# Changes to a minibinder against a Hydrogenovibrio HPt domain

The target is an HPt domain-containing protein from Hydrogenovibrio.

Target sequence: MLKEVIGEDLKEILEVFLQTAPGELAAIQQAFDQQDQAGLRLHSHTLKGSAANVGATGLSLQAKKVEDAVKANDLSSVGEDIQQIEETLSAVLQALQDYINKI

Starting binder: SPEAAAFGPVDPLPGGPFPFLLAVARVLRDPDLTPADLRELERIARRAFREQQRAFRRRLEELGGPHPDLEELRREQEAEFFRVLREIERRRAQ

Here is the predicted structure of the unmutated complex.
């Protein structure tokens, strides 16, 4: 029925994030380590959008902070910002997995 | 630190407001939806949007005041809500 179809689409949205977000964080870290500012902007922009799509607004704002740092050509805090993203993503992934397991 | 706590994991709770809006948008791609389906989708979208607004207000309180980046995100998600409503109205006119 309609409610079941919405539930299936919701679950898919969340599962795609669970599957792809760790790779986006790895790409952010790699771009930072390699001084690849275009990659850093691209992957932080991607994580910002995907985090917002699953309701992880704090994670989304943290990713936006990295994207903005690249736009401002001021990477002085990005190493610390990435560490915060890693901690937040870990908590978000656990919370989303727990939610999916209950539905 | 208080700043770190304010930017800790945002609550991706069951029924989180924005994933439901995206799911509704996906279902609206089905060309065979009935008028009853469209009414139900509208009810779901409106409820999700109200909960989204409550979540944003709660987040602003945690941050201790106005936050331009959060307001930008709120506006983007509000635009998606109105896009969904316009599509429902468009489908009803068919």
């Amino acid at each position: 029925m309609l409610k079941e179809v919405i539930g299936e689409d919701l679950k898919e949205i969340l599962e795609v994030f669970l599957q792809t977000a760790p790779g986006e964080l790895a790409a952010i870290q790699q771009a930072f380590d390699q001084q690849d500012q275009a990659g850093l902007r691209l992957h932080s922009h991607t994580l910002k959008g995907s985090a917002a799509n699953v309701g992880a607004t704090g994670l989304s704002l943290q990713a936006k902070k990295v994207e903005d740092a690249v736009k401002a050509n001021d990477l002085s805090s990005v190493g610390e910002d990435i560490q915060q993203i890693e901690e937040t993503l870990s908590a978000v992934l656990q919370a989303l997995q727990d939610y999916i397991n209950k539905i | 630190s208080p700043e770190a706590a304010a930017f800790g994991p945002v609550d991706p709770l069951p029924g989180g407001p924005f994933p439901f809006l995206l799911a509704v948008a996906r279902v609206l791609r089905d060309p065979d939806l009935t008028p009853a389906d469209l009414r139900e989708l509208e009810r779901i979208a409106r409820r999700a949007f109200r909960e989204q607004q409550r979540a944003f207000r709660r987040r602003l309180e945690e941050l201790g005041g106005p936050h331009p980046d959060l307001e930008e995100l709120r506006r983007e998600q509000e635009a998606e809500f109105f896009r969904v409503l316009r599509e429902i109205e468009r489908r009803r006119a068919q």

All structures here are computer models, so every effect on binding is a prediction rather than a measurement.

1. Binding under Pro14 to Lys, Ala23 to Ser and Arg26 to Thr was predicted to be severely impaired relative to the reference (the best design so far, here the starting one). Pro14 had rested on target Tyr99, helical Ala23 on target Asp9 and Leu10, and Arg26 had formed a salt bridge with target Glu12. The mutant could not be placed reliably, perhaps partly because threonine is short and uncharged.

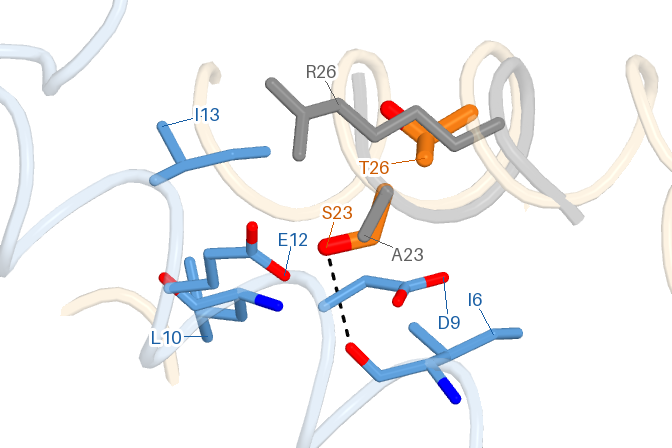
Ala23 to Ser and Arg26 to Thr near target Asp9, Leu10 and Glu12, with old side chains gray, new ones orange and target residues blue. In every panel, a dashed line is a polar contact in that particular model; the text counts only contacts that most of the models share.

2. When Pro17 to Glu, Pro19 to Ala and Phe49 to His were introduced, the modelled complex was tighter. In the binder's second helix, Pro19 had packed against target Leu10, Leu14 and Val54; Ala19 instead made a backbone-to-backbone hydrogen bond with target Asn53. Alanine has the amide hydrogen that proline lacks, which may have helped. The binder shifted, bringing Phe20 onto target Ile6, while positions 17 and 49 made no lasting contact. All three changes entered the reference.

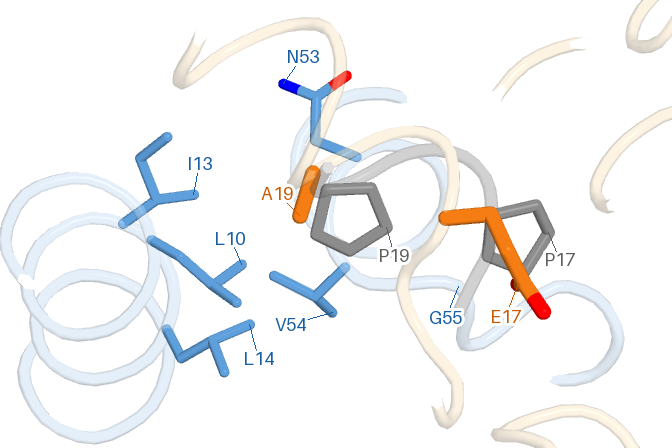
Pro19 to Ala and Pro17 to Glu near target Leu10, Asn53 and Val54.

3. The mutant with Phe7 to Leu, Pro14 to Ala, Phe20 to Trp and His49 to Phe showed essentially no change in computed affinity. Leu7 found target Leu61, and loop residue 14 traded target Tyr99 for a backbone hydrogen bond with target Gly55. Trp20 kept phenylalanine's partners, and position 49 stayed out of contact. The reference was retained.

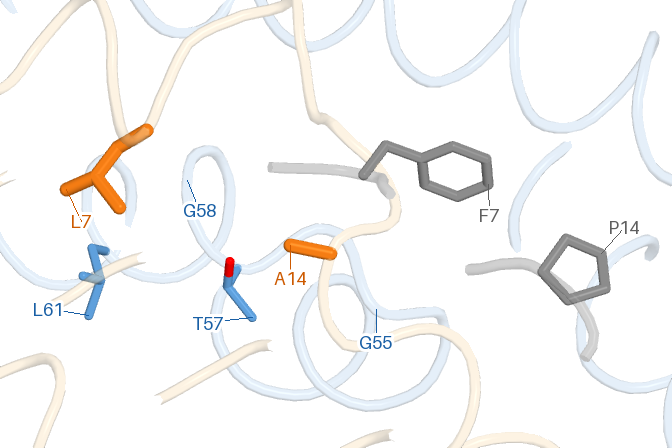
Phe7 to Leu and Pro14 to Ala near target Gly55 and Leu61, with the old binder overlaid on the new pose.

4. Bearing Pro14 to Ala, Leu22 to Pro and Val24 to Arg, the binder was predicted to bind far less strongly. Residue 22 left target Asn53 for the helix carrying target Ile6 and Leu10, while Ala14 and Arg24 found no steady partner. The binder moved, and Phe18, Phe20 and Ala23 each lost a contact. Proline may have distorted the second helix.

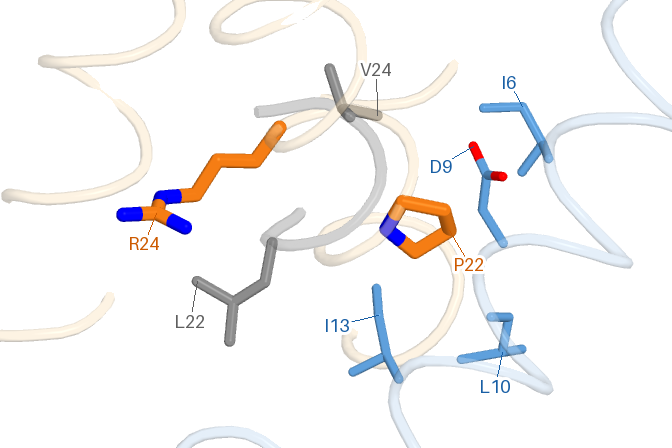
Leu22 to Pro and Val24 to Arg near target Ile6, Leu10 and Ile13, with the old binder overlaid.

5. Together, Phe18 to His, Arg26 to Asn and Val27 to Pro sharply reduced predicted affinity. Phe18 had lain against target Asn53, Val27 against target Ile6, and Arg26 had paired with target Asp9 and Glu12. No dependable bound arrangement emerged; losing that positive charge and putting proline in a helix were both plausible causes.

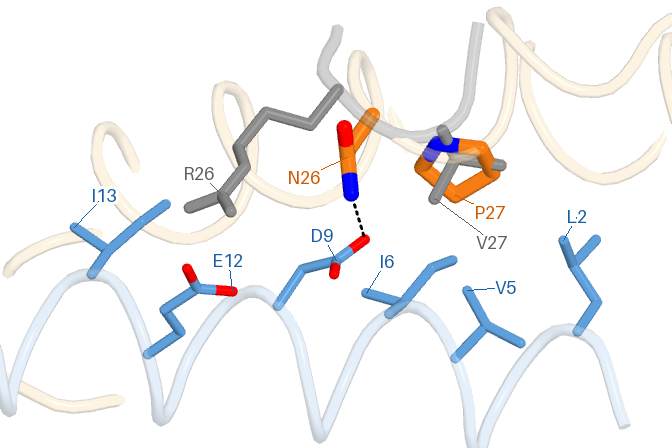
Val27 to Pro and Arg26 to Asn near target Ile6, Asp9 and Glu12.

6. Under Ala23 to Pro, Asp69 to Asn and Leu70 to Gln, computed binding was badly impaired. The model gave no trustworthy placement. Proline could have disrupted the helix where Ala23 met target Asp9 and Leu10. In the fourth helix, neutral Asn69 could not keep the salt bridge to target Lys64, and Gln70 made a lightly touching position polar.

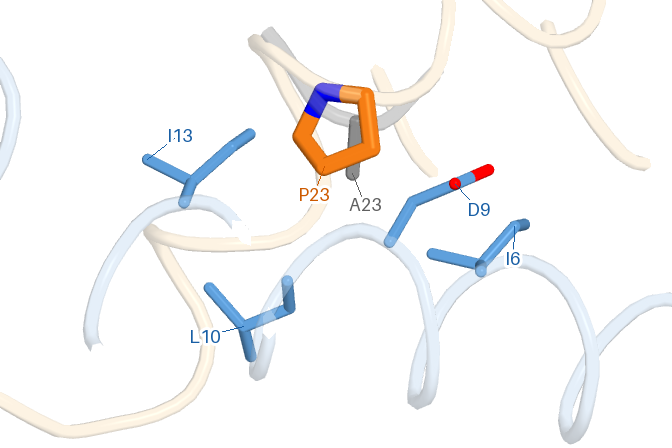
Ala23 to Pro near target Asp9 and Leu10, with the mutant laid onto the earlier pose.

7. With Phe20 to Leu, Leu22 to Met, Leu41 to Tyr and Leu73 to Met, the predicted complex was weaker. Met22 additionally reached target Ile13, and Met73 target Leu61. But the binder shifted: residue 20 exchanged target Ile6 and Leu10 for Leu2, which Tyr41 and Glu40 no longer touched. Even a new salt bridge, from Asp37 to target Lys3, apparently did not compensate.

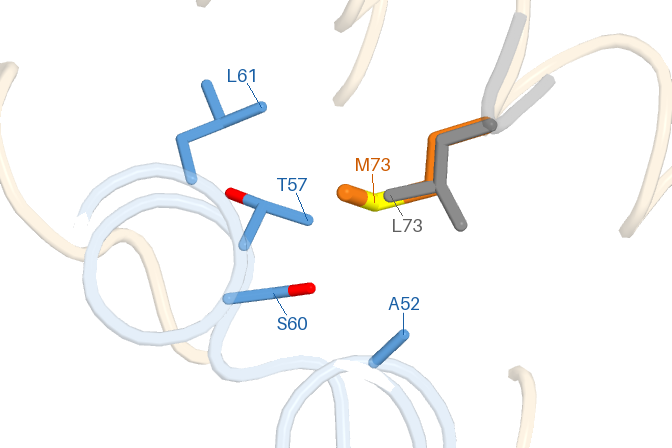
Leu73 to Met near target Ala52, Thr57 and Leu61.

8. The mutant combining Glu3 to Asn, Phe20 to Tyr, Ala23 to Val and Asp69 to Glu showed a large loss in modelled affinity. Position 3 remained out of contact, and Tyr20 kept the old packing. Val23 reached target Ile6, but Val27 and Leu41 lost it, suggesting that the branched side chain wedged the helices apart. Glu69 also lacked the salt bridge to target Lys64.

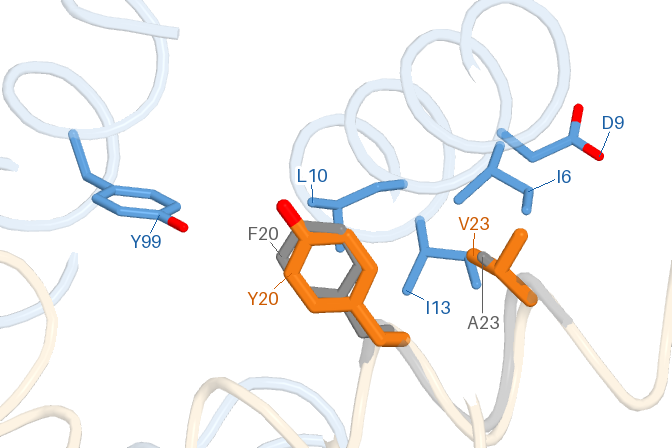
Ala23 to Val and Phe20 to Tyr near target Ile6, Asp9 and Leu10.

9. Carrying Phe20 to Tyr, Leu22 to Phe and Leu41 to Lys, the binder was expected to bind much less strongly. Its position on the target became uncertain. Leu41, in the third helix, had covered target Leu2 and Ile6, a nonpolar patch probably ill suited to lysine. Phe22 also added bulk where leucine had met target Asn53.

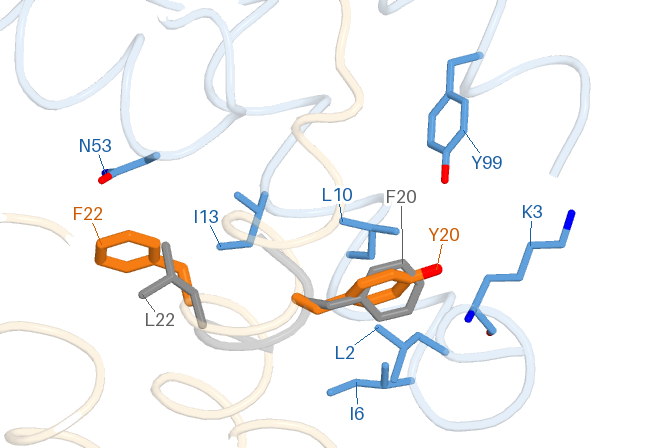
Phe20 to Tyr and Leu22 to Phe near target Ile6, Leu10 and Asn53.

10. The combination of Phe18 to Leu, Phe20 to Tyr, Arg26 to Tyr and Leu41 to Met greatly lowered predicted affinity. No convincing complex formed in the model. As in mutants 1 and 5, residue 26 lost its charge beside the target's acidic Asp9 and Glu12, although that loss was never tested alone.

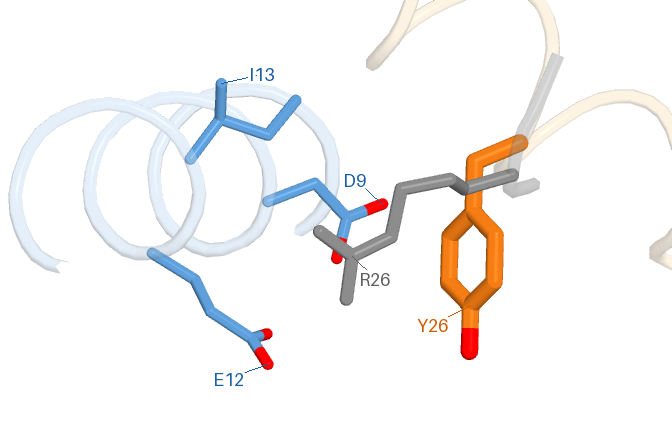
Arg26 to Tyr near target Asp9, Glu12 and Ile13.

11. Binding under Glu3 to Ser, Leu22 to Met and Glu40 to Asp was computed to be impaired. Ser3 made no steady contact, and the shorter Asp40 only grazed target Leu2, which glutamate had packed against. Met22 again added target Ile13, yet both mutants containing it fell behind: an extra contact did not guarantee a better design.

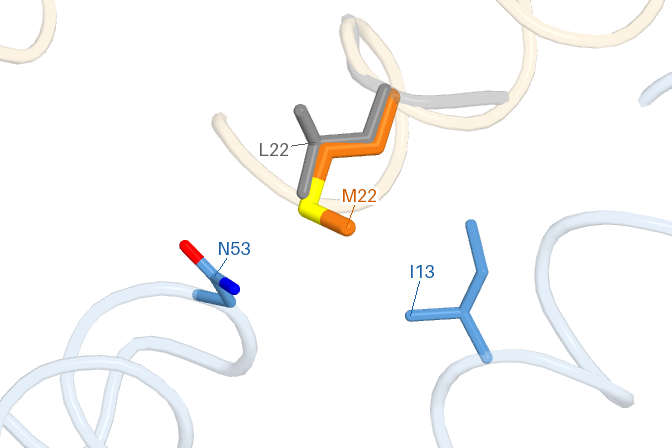
Leu22 to Met near target Ile13 and Asn53.

12. When Ala6 to Val, Phe7 to Leu, Pro14 to Ala and Phe20 to Tyr were introduced, the predicted complex was tighter. In the first helix, Phe7 had merely brushed target Tyr99; Leu7 settled against target Gly58 and Leu61, with a backbone hydrogen bond to target Gln62. Leu70 also engaged target Leu61. Val6 had no steady partner, Ala14 skimmed target Gly55, and Tyr20 retained target Ile6 and Leu10. Better coverage of Leu61 may have helped, but mutant 3 had carried Leu7 and Ala14 without benefit, so no single change earned the credit. All four entered the reference.

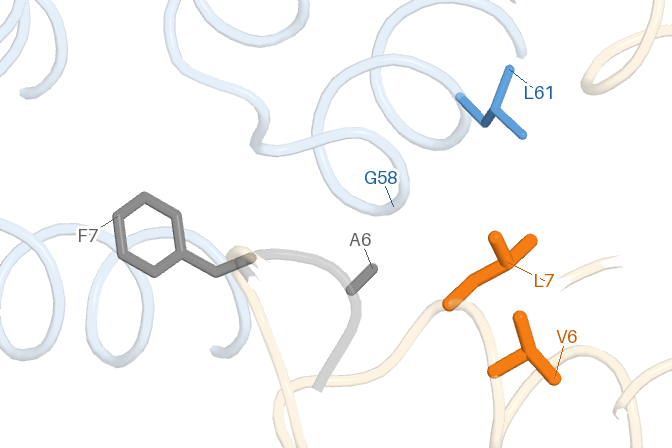
Phe7 to Leu and Ala6 to Val near target Gly58 and Leu61, with the old binder overlaid.

13. The mutant with Phe18 to Gly, Val24 to Met, Val27 to Ala and Arg92 to Leu showed a steep loss in computed affinity. Gly18 hardly reached target Asn53, Ala27 gave up target Val5 and Ile6, and Met24 and Leu92 held no contact. The binder shifted, losing hydrogen bonds from Leu7 to target Gln62 and Gln77 to target Ala52. Shrinking residues 18 and 27 probably removed useful packing.

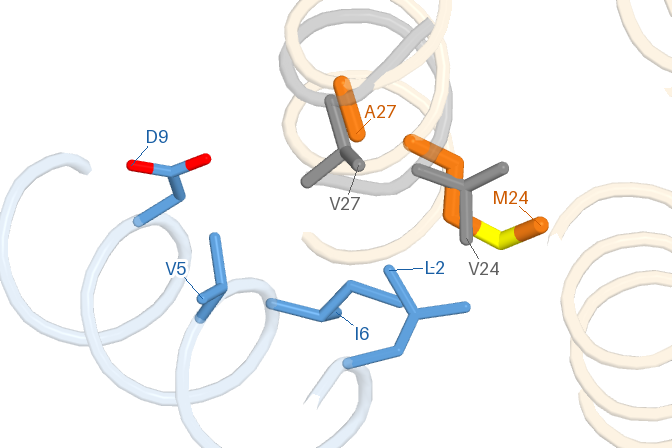
Val27 to Ala and Val24 to Met near target Val5 and Ile6.

14. Bearing Gly15 to Ile, Phe18 to Gly and Phe56 to Tyr, the binder was predicted to bind far less strongly. Ile15 reached from its loop to target Ala95 and Leu96, but Gly18 again left target Asn53 nearly uncovered, and Tyr56 lost a faint contact with target Thr57. Gln77's hydrogen bond disappeared too. Glycine, flexible and without a side chain, seemed a poor helical substitute for the ring.

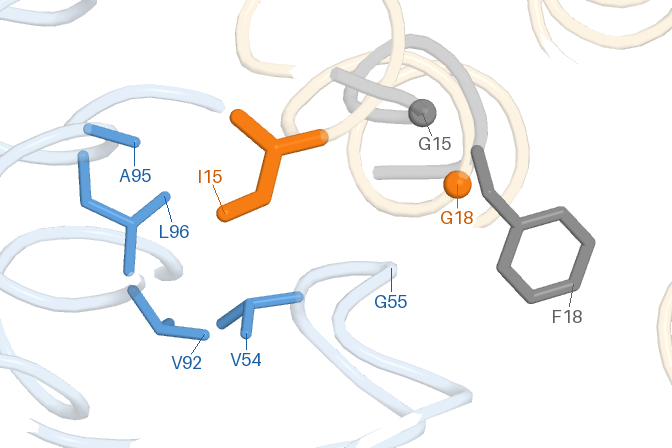
Gly15 to Ile and Phe18 to Gly near target Gly55, Ala95 and Leu96, with the old binder overlaid.

15. Jointly, Ala14 to Met, Phe18 to His and Leu73 to Glu cut modelled affinity heavily. His18 still met target Asn53, and Met14 gained target Thr57. Glu73, however, only grazed that threonine, where leucine had packed, and Gln77 lost its hydrogen bond. A carboxylate may have been costly to bury there.

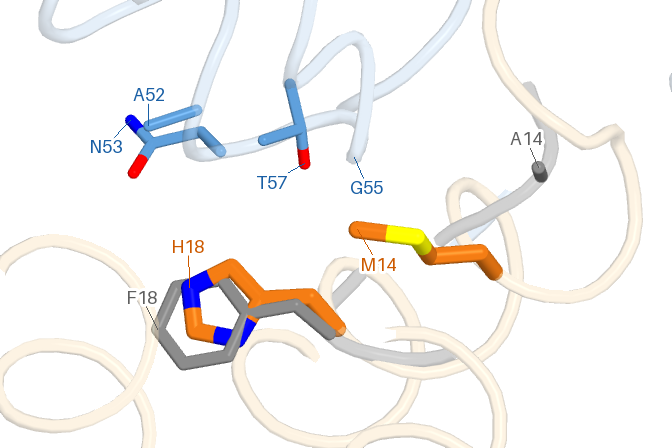
Ala14 to Met and Phe18 to His near target Asn53 and Thr57, with the old binder overlaid.

16. Under Leu7 to Ile, Ala19 to Leu and Leu22 to Tyr, predicted binding was severely impaired. The mutant had no reliable placement. Larger side chains at 19 and 22 may have crowded the close backbone approach to target Asn53, while isoleucine altered the shape facing target Gly58 and Leu61.

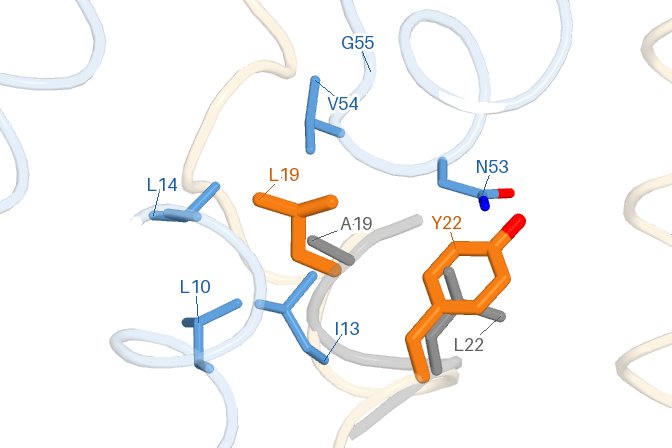
Ala19 to Leu and Leu22 to Tyr near target Ile13, Asn53 and Val54.

17. With Leu7 to Tyr, Ala23 to Val, Leu70 to Phe and Glu72 to Arg, the computed complex was much weaker. Tyr7 kept its hydrogen bond but left target Gly58, Phe70 scarcely met target Leu61, and Arg72 put positive charge near target Lys64. As in mutant 8, Val23 reached target Ile6 while Val27 and Leu41 lost it, strengthening the case for crowding.

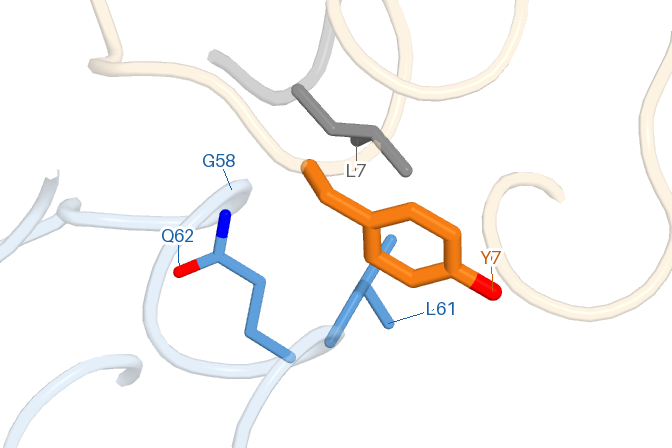
Leu7 to Tyr near target Gly58, Leu61 and Gln62.

Mutant 12 was the best overall, predicted to bind far better than the starting design, with a confidently modelled interface. It carried Val6, Leu7, Ala14, Glu17, Ala19, Tyr20 and His49.

Final binder: SPEAAVLGPVDPLAGGEFAYLLAVARVLRDPDLTPADLRELERIARRAHREQQRAFRRRLEELGGPHPDLEELRREQEAEFFRVLREIERRRAQ

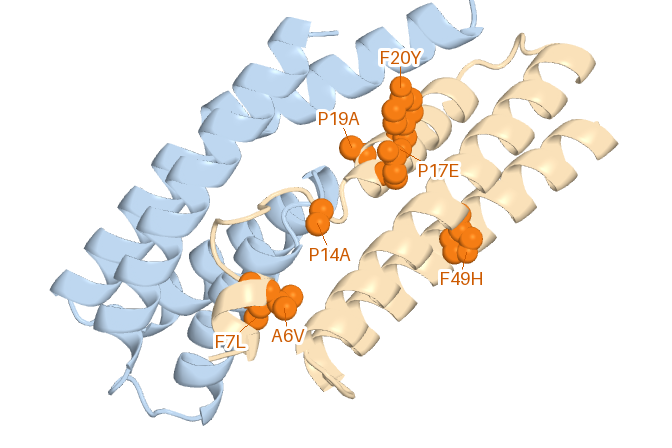
The final complex, with the target pale blue, the binder pale orange and side chains differing from the start as orange spheres.

Changes always came in groups, so individual preferences remained inferences. Along the target's first helix, the predictions favored hydrophobic cover of Leu2, Val5, Ile6 and Leu10, supplied by an aromatic ring at binder position 20, Val27 and Leu41. They also favored a small Ala23, and Arg26 to pair with target Asp9 and Glu12. Around target Asn53, they favored Phe18, Leu22 and a compact Ala19 with a backbone hydrogen bond.

Elsewhere, the preferred design set leucines 7, 70 and 73 against target Leu61 and Thr57, with Asp69 at target Lys64 and Gln77 bonded to the backbone of target Ala52. Its Pro12 and Leu13 covered the target's last helix. The predictions argued against proline at binder positions 22, 23 or 27, glycine at 18, extra bulk at 19, 22 or 23, neutralizing 26, and charge at 41 or 73.